Tuning a minibinder against a BTB domain-containing protein

The surface this binder covers is a mostly helical patch near the C-terminal end of the target sequence, where hydrophobic side chains lie among polar and charged ones. The target is a BTB domain-containing protein from Bilateria, possibly a single domain of it, and the binder is a 75-residue miniprotein.

Target sequence: MADLADDAVLFQASDFPSQGYSLMQDIRRQGKLCDVTLKVGDHKFTAHRIVLAATIPYFHAMFTHDMVECKQDEISIQGIEPSALEAMVNYAYCGQVQMDVTNVQSLLVAASFLQLHPVKEACCSFLEDR

Starting binder: SLMKEFIKDNADNVGEKNIKNLKITMKTIAEELEKRGKLSKEAQIEIKEFRKELSKKDLDLKEIKELAEKFVKIL

Here is the predicted structure of the unmutated complex.
């Protein structure tokens, strides 16, 4: 005779985290629920603070430590190419970045600024392996 | 590998507009190479000293190019 505790089961939805991030990317692209704008030169990228903080150490530190910068709607970033910042914002939502010989330096600089170690390692591996 | 050519090409094209990018690039690559531990004992010593020199404040364009040439020799 089975114990009542042994009758319980755990259901786990497949790909739940990745589906969640994908849907949040869709919401970002619609311009919905965004609460921060990142600016490089005359380029602007809107996003969700919670996603950036969860996936990018630089933003985790900025948004979770009650600093004056964390209250600003617009955050200006210096020294990163606009296309590299856009790639890092996409990375925050999908965990993917496309790299080639034409963009690897800009990605490396952006990843260093943002403390994104997996991307830094990938850039170094790209250069080392070729 | 492309790493040596990459640093050399960036150093050859460096100017005041992109000197910070080259510095960050070399710093990041040197840090990763030291971490991976695949360098010879001599190269590990050279990389450690290179990183120390690269961390100095107020490096000018000439100094950054000289450090890049040194880095290429380590690679």
């Amino acid at each position: 005779m089975a114990d009542l505790a042994d009758d319980a089961v755990l259901f786990q939805a497949s790909d739940f985290p990745s589906q969640g991030y994908s849907l949040m990317q869709d919401i970002r692209r619609q311009g919905k629920l965004c609460d921060v704008t990142l600016k490089v030169g005359d380029h602007k990228f809107t996003a969700h603070r919670i996603v950036l903080a969860a996936t990018i150490p630089y933003f985790h530190a900025m948004f979770t430590h009650d600093m004056v910068e964390c209250k600003q709607d617009e955050i200006s970033i210096q020294g990163i190419e606009p296309s590299a910042l856009e790639a890092m914002v996409n990375y925050a939502y999908c965990g993917q970045v496309q790299m080639d010989v034409t963009n690897v330096q800009s990605l490396l600089v952006a990843a260093s600024f943002l403390q994104l170690h997996p991307v830094k390692e990938a850039c170094c591996s790209f250069l080392e392996d070729r | 590998s492309l790493m040596k050519e990459f640093i050399k090409d960036n150093a050859d094209n460096v100017g005041e507009k992109n000197i910070k990018n080259l510095k960050i690039t070399m710093k990041t690559i040197a840090e990763e190479l030291e971490k991976r531990g695949k360098l010879s004992k001599e190269a590990q010593i050279e990389i450690k000293e290179f990183r120390k020199e690269l961390s100095k404040k107020d490096l000018d364009l000439k100094e950054i190019k000289e450090l890049a040439e040194k880095f290429v020799k380590i690679l």

All structures and binding changes described here are computed predictions, with no measurement behind them.

The binder's first helix sets Leu2, Met3 and Phe6 against target Leu127, while its second lays Thr25, Thr28 and Ile29 over target Leu108. Further along, binder Glu32, Lys35 and Arg36 face the stretch from target Glu121 to Glu128. Throughout, residues numbered above 100 are the target's and the rest are the binder's. Each variant is built on, and compared with, the best design so far, called the template.

The first variant pairs M3V with T25Y and is expected to be a much weaker binder. In the template, Met3 rests against Leu127 and Glu128 and shares a backbone hydrogen bond with Leu127, while Thr25 hydrogen-bonds to Gln105 and touches Leu108. The variant has no reliable placement on the target. Valine may be too short, or tyrosine too bulky.

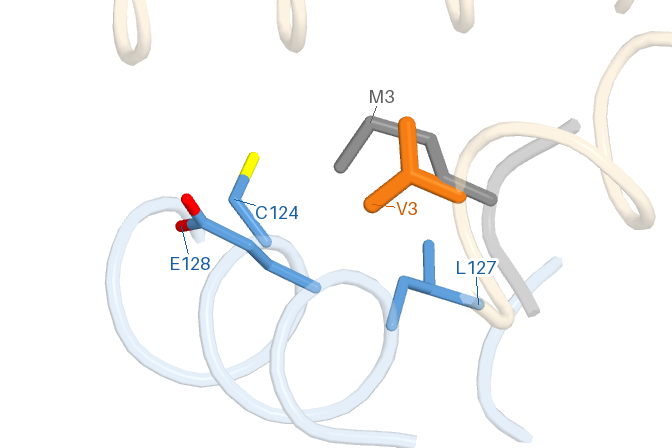
M3V is shown with the old side chain in gray, the new one in orange, and target Cys124, Leu127 and Glu128 in blue. In every panel, a dashed line is a polar contact in that particular model; a bond that most other predictions lack is treated as absent in the text.

F6Y with E32D also gives a far weaker predicted binder. Phe6 lies against Val104, Gln105 and Leu127, and Glu32 against Glu121 and Cys124. With the new complex uncertain, one can only suggest that a hydroxyl suits the largely nonpolar site poorly, or that the shorter aspartate loses contact.

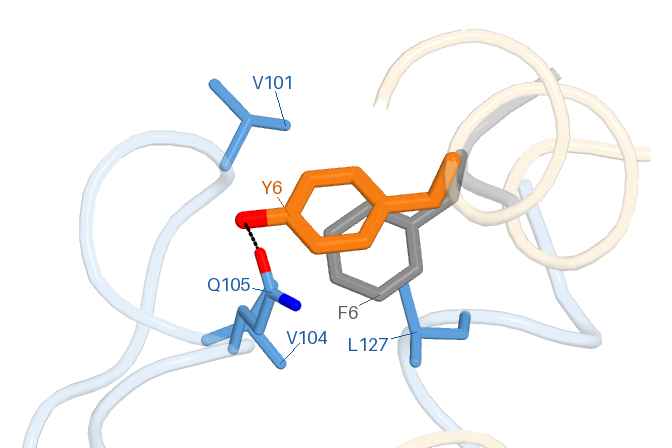
F6Y appears beside target Val101, Val104, Gln105 and Leu127.

With E32K alone, binding is expected to be much weaker. Glu32 sits close to the target's like-charged Glu121, so reversing its charge looks attractive on paper, yet no dependable complex emerges. The contacts do not explain this, though a lysine might repel the binder's own Lys35 and Arg36.

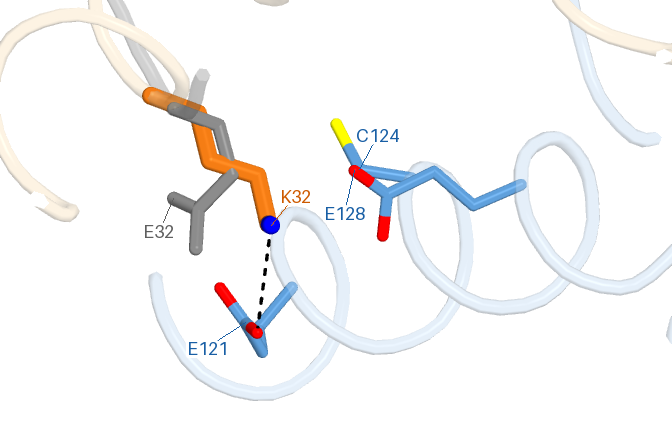
E32K is drawn with target Glu121, Cys124 and Glu128.

Combining L2K and T28L is expected to make a far weaker binder. Leu2 forms backbone hydrogen bonds with Leu127 and Arg130, and Thr28 fits against Leu108 and Lys120 while hydrogen-bonding to Ser112. Leucine cannot supply that side-chain bond and needs more room, but the variant's placement is unresolved and either swap could be responsible.

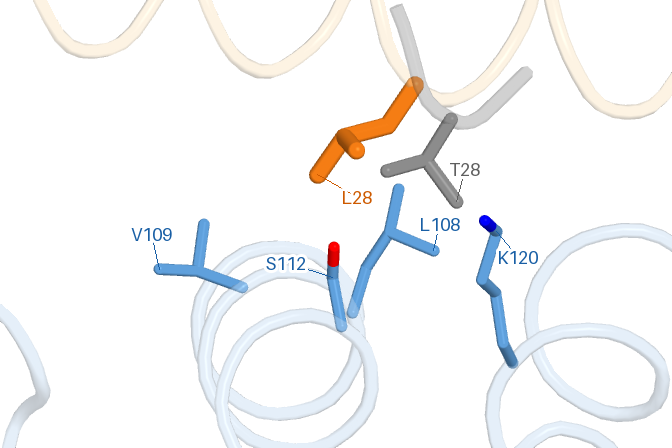
T28L sits among target Leu108, Val109, Ser112 and Lys120.

S1T plus M3Q sharply weakens predicted binding. Ser1 and Met3 both touch Glu128 in the template, and their replacements cannot be located with confidence. Glutamine is about as long as methionine, but its polar amide may be a poor partner for Leu127.

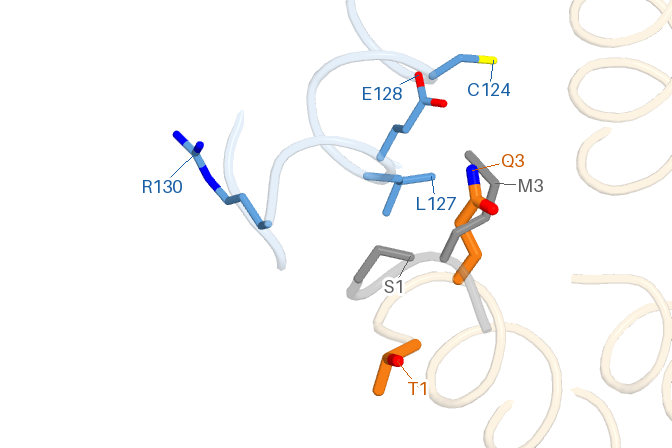
S1T and M3Q are laid onto the earlier design's pose, near target Cys124, Leu127, Glu128 and Arg130.

At the same positions, S1Y and M3W yield what is expected to be a much weaker binder. Again there is no trustworthy bound arrangement. Tryptophan keeps position 3 hydrophobic, but the large rings may not fit where serine and a flexible methionine meet the target.

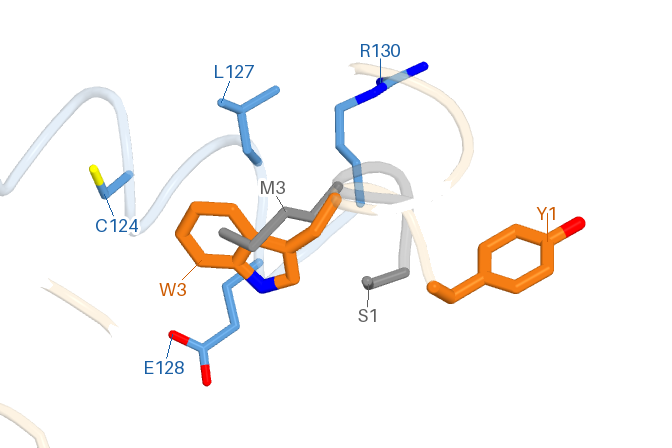
S1Y and M3W are shown with target Cys124, Leu127, Glu128 and Arg130.

The I29L variant is expected to be a stronger binder. Ile29 touches only Leu108, whereas Leu29 also reaches Cys124 and Leu127. Elsewhere, Arg36 gains contact with Cys124, and Leu2 loses its backbone bond to Leu127. Moving the side chain's branch one carbon outward probably lets the same hydrophobic volume cover the patch better, and leucine also suits helices well. This variant becomes the template.

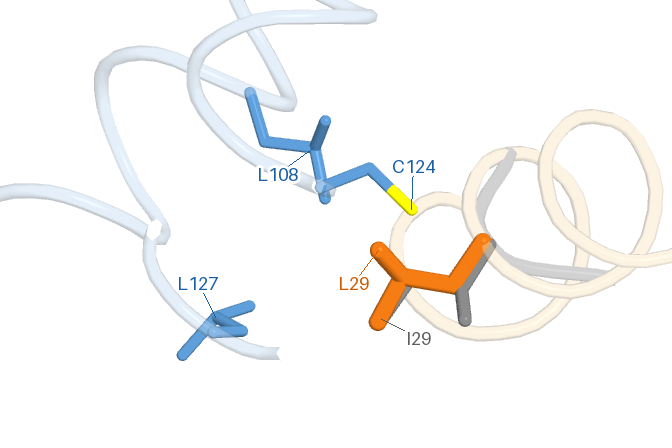
I29L faces target Leu108, Cys124 and Leu127.

M3V together with L29W is predicted to bind far more weakly. Both replaced residues lean on Leu127, and no convincing complex remains without them. Tryptophan may overfill the space that leucine occupies, although the shorter valine could matter as well.

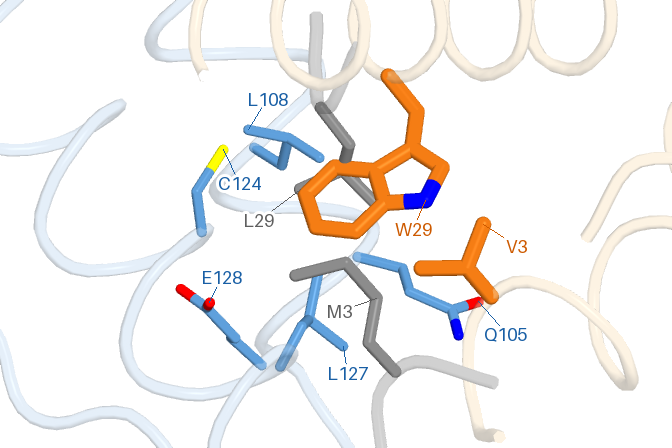
L29W and M3V appear with target Gln105, Leu108, Cys124, Leu127 and Glu128.

From E32A and R36F, a much weaker binder is expected. Arg36 hydrogen-bonds to Ser125 and the backbone of Glu121, and forms a salt bridge with Glu128. Phenylalanine can do none of this, and alanine offers Cys124 less surface than Glu32 does. These are plausible causes only, since the variant's position is uncertain.

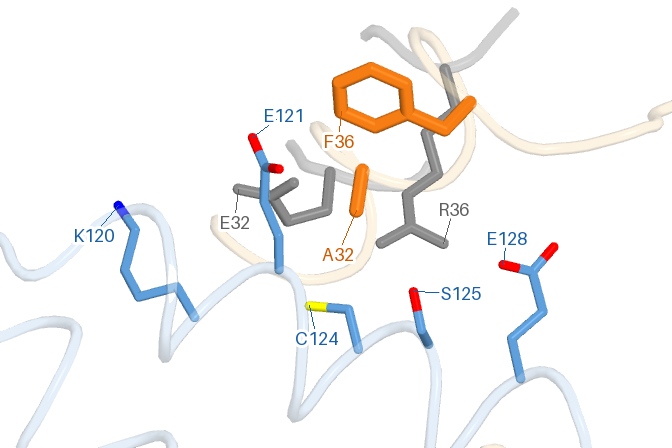
R36F and E32A are drawn beside target Lys120, Glu121, Cys124, Ser125 and Glu128.

From F6L and T28A, a stronger binder is expected. Leu6 keeps Gln105 and Leu127 but lets go of Val104, and Ala28 keeps Leu108 while giving up Lys120 and the bond to Ser112. Meanwhile, binder Glu31 gains a salt bridge with Lys120, and Arg36 settles against Ser125. Smaller side chains may let the helices seat more comfortably, though neither swap can be credited alone. Both join I29L in the template.

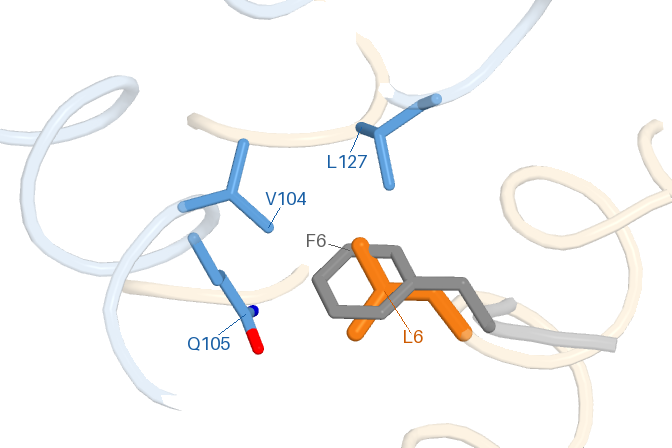
F6L is shown against target Val104, Gln105 and Leu127.

A variant carrying M3Y and L22R is expected to be a far weaker binder. Its docking is unreliable, so the new contacts are unknown. Tyrosine may disturb the fit of position 3 against Leu127 and Glu128. Leu22 has no lasting contact with the target, so arginine there might instead upset the binder's own fold.

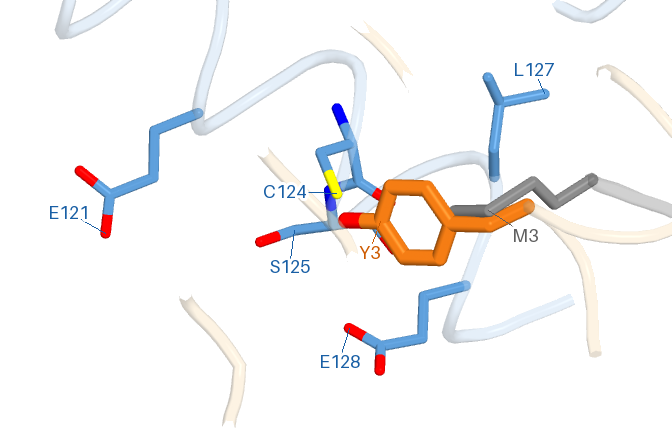
M3Y is overlaid on the earlier design's pose, with target Glu121, Cys124, Ser125, Leu127 and Glu128.

L22Y by itself causes a large drop in predicted binding. Neither leucine nor tyrosine holds a consistent contact with the target, yet Thr25 comes away from Leu108 and Leu29 from Leu127. This suggests that position 22 supports the interface indirectly, perhaps by keeping the second helix in place.

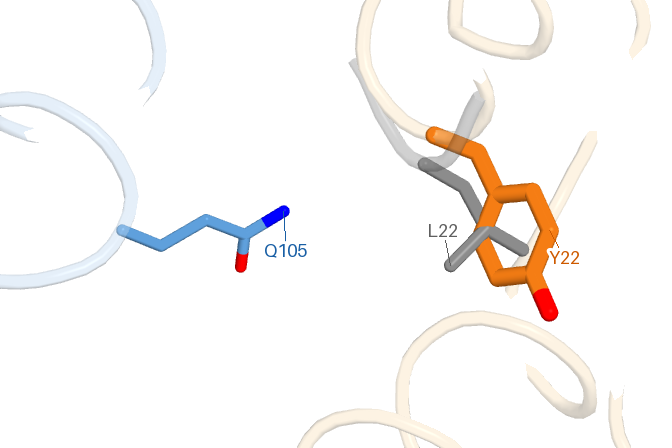
L22Y is pictured with target Gln105.

R36F, now on its own, is expected to give a much weaker binder. No credible complex is found, even with Glu32 retained. The likely cost is the loss of arginine's polar links to Glu121, Ser125 and Glu128, a surface with little to offer a nonpolar ring.

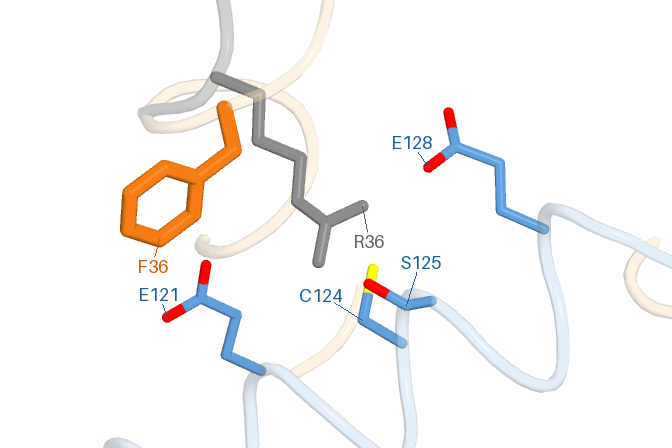
R36F is superimposed on the earlier design's pose, beside target Glu121, Cys124, Ser125 and Glu128.

Swapping in L6V and A28M leaves a far weaker predicted binder. Val6 only grazes Gln105 and Leu127, where Leu6 sits firmly. Met28 keeps Leu108 and adds Ser112 and Lys120, so touching more residues at one position is no guarantee of improvement. Valine may fall short, methionine may prop the helix away, or both.

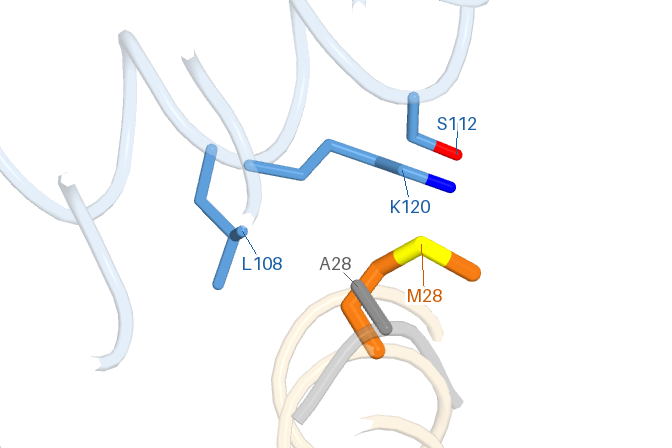
A28M lies near target Leu108, Ser112 and Lys120.

The R36Y variant is expected to be a weaker binder. Tyr36 rests on Glu121 but loses arginine's hydrogen bonds, its salt bridge and its contact with Cys124 and Ser125. A new contact between Glu32 and Lys120 apparently does not make up the difference. The setback is smaller than with phenylalanine, perhaps because the hydroxyl better tolerates polar surroundings.

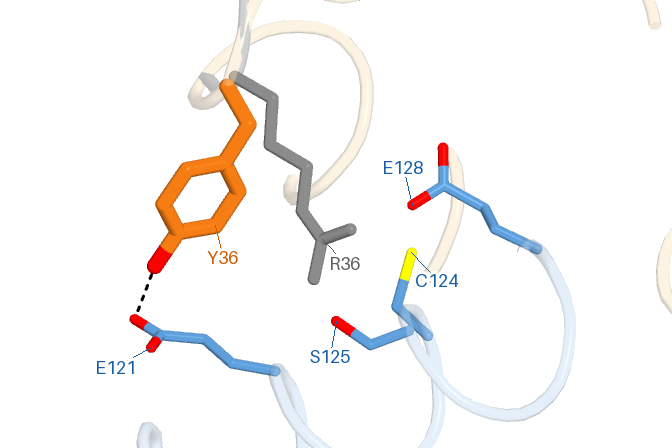
R36Y is shown with target Glu121, Cys124, Ser125 and Glu128.

N21D with R36K leaves expected binding about unchanged. Asp21 touches Val109 just as Asn21 does. Lys36 preserves the hydrogen bond to Ser125 and the salt bridge to Glu128 but drops arginine's other contacts, while Glu32 picks up Lys120 and Leu33 picks up Glu128. The template stays as it is.

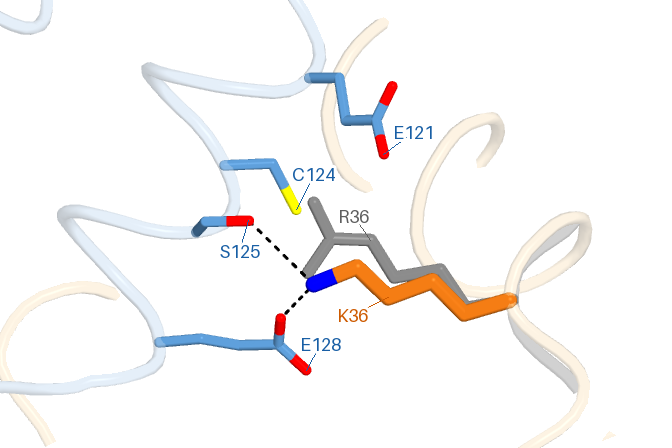
R36K, from the paired swap, appears with target Glu121, Cys124, Ser125 and Glu128.

R36K alone is likewise predicted to be a comparable binder. The same contacts shift, which implies that N21D makes little difference. Set beside the aromatic swaps, lysine suggests that what matters here is a flexible, positive side chain reaching Ser125 and Glu128. Arg36 remains in the template.

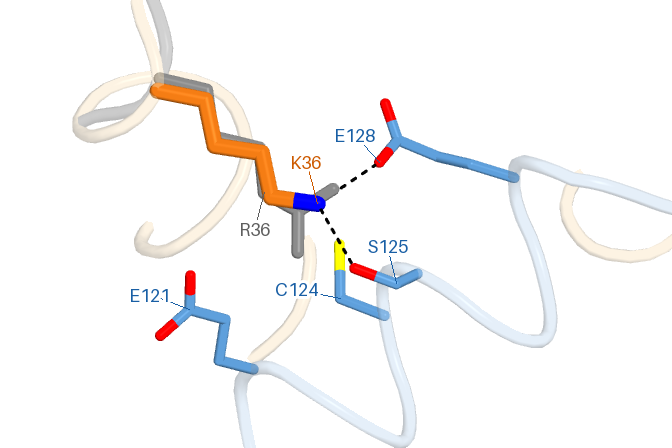
R36K as a single swap is drawn with target Glu121, Cys124, Ser125 and Glu128.

Together, I24S and L29Y are expected to produce a weaker binder. Ser24 still touches Val109, as Ile24 does. Tyr29 keeps Cys124 and hydrogen-bonds to Glu128, but leaves Leu108 and Leu127. Thr25 also loses Leu108, and contacts rearrange at the binder's N-terminus. The new polar bond seems a poor trade for hydrophobic cover, though the smaller serine may contribute.

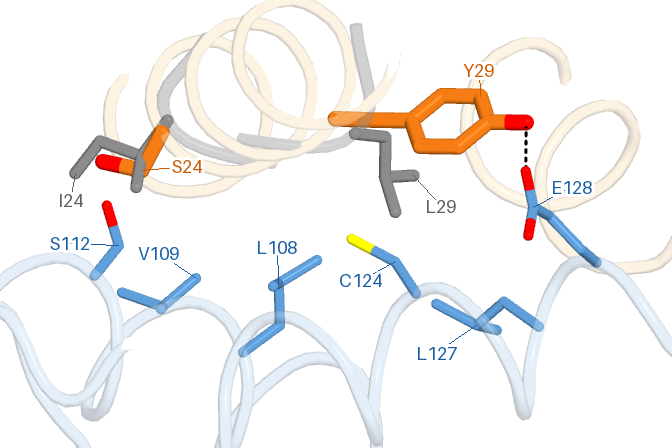
L29Y and I24S are shown with target Leu108, Val109, Ser112, Cys124, Leu127 and Glu128.

The best design overall carries F6L, T28A and I29L. Its interface is predicted with confidence, and it is expected to be a much stronger binder than the starting design.

Final binder: SLMKELIKDNADNVGEKNIKNLKITMKALAEELEKRGKLSKEAQIEIKEFRKELSKKDLDLKEIKELAEKFVKIL

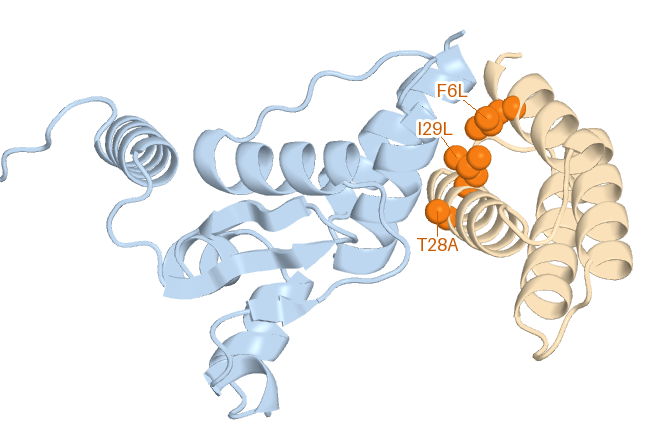
The final complex shows the target in pale blue and the binder in pale orange, with the side chains changed from the start as orange spheres.

For this target, the predictions favor moderately sized aliphatic side chains over Leu108, Cys124 and Leu127. That means leucine at binder position 29, and leucine at 6 combined with alanine at 28. Leu2 and Met3 complete the hydrophobic cover and add backbone hydrogen bonds. Around them, the favored design has Asn10 and Thr25 hydrogen-bonding to target Gln105, Glu31 paired with target Lys120, and a long positive residue at 36, where arginine or lysine can reach target Ser125 and Glu128.

The predictions argue against phenylalanine or tyrosine at binder position 36, lysine at 32, and tyrosine at 22, even though that position has no regular contact with the target. They also discourage replacing Met3 or adding bulk at 25, 28 or 29, although that evidence comes only from paired swaps.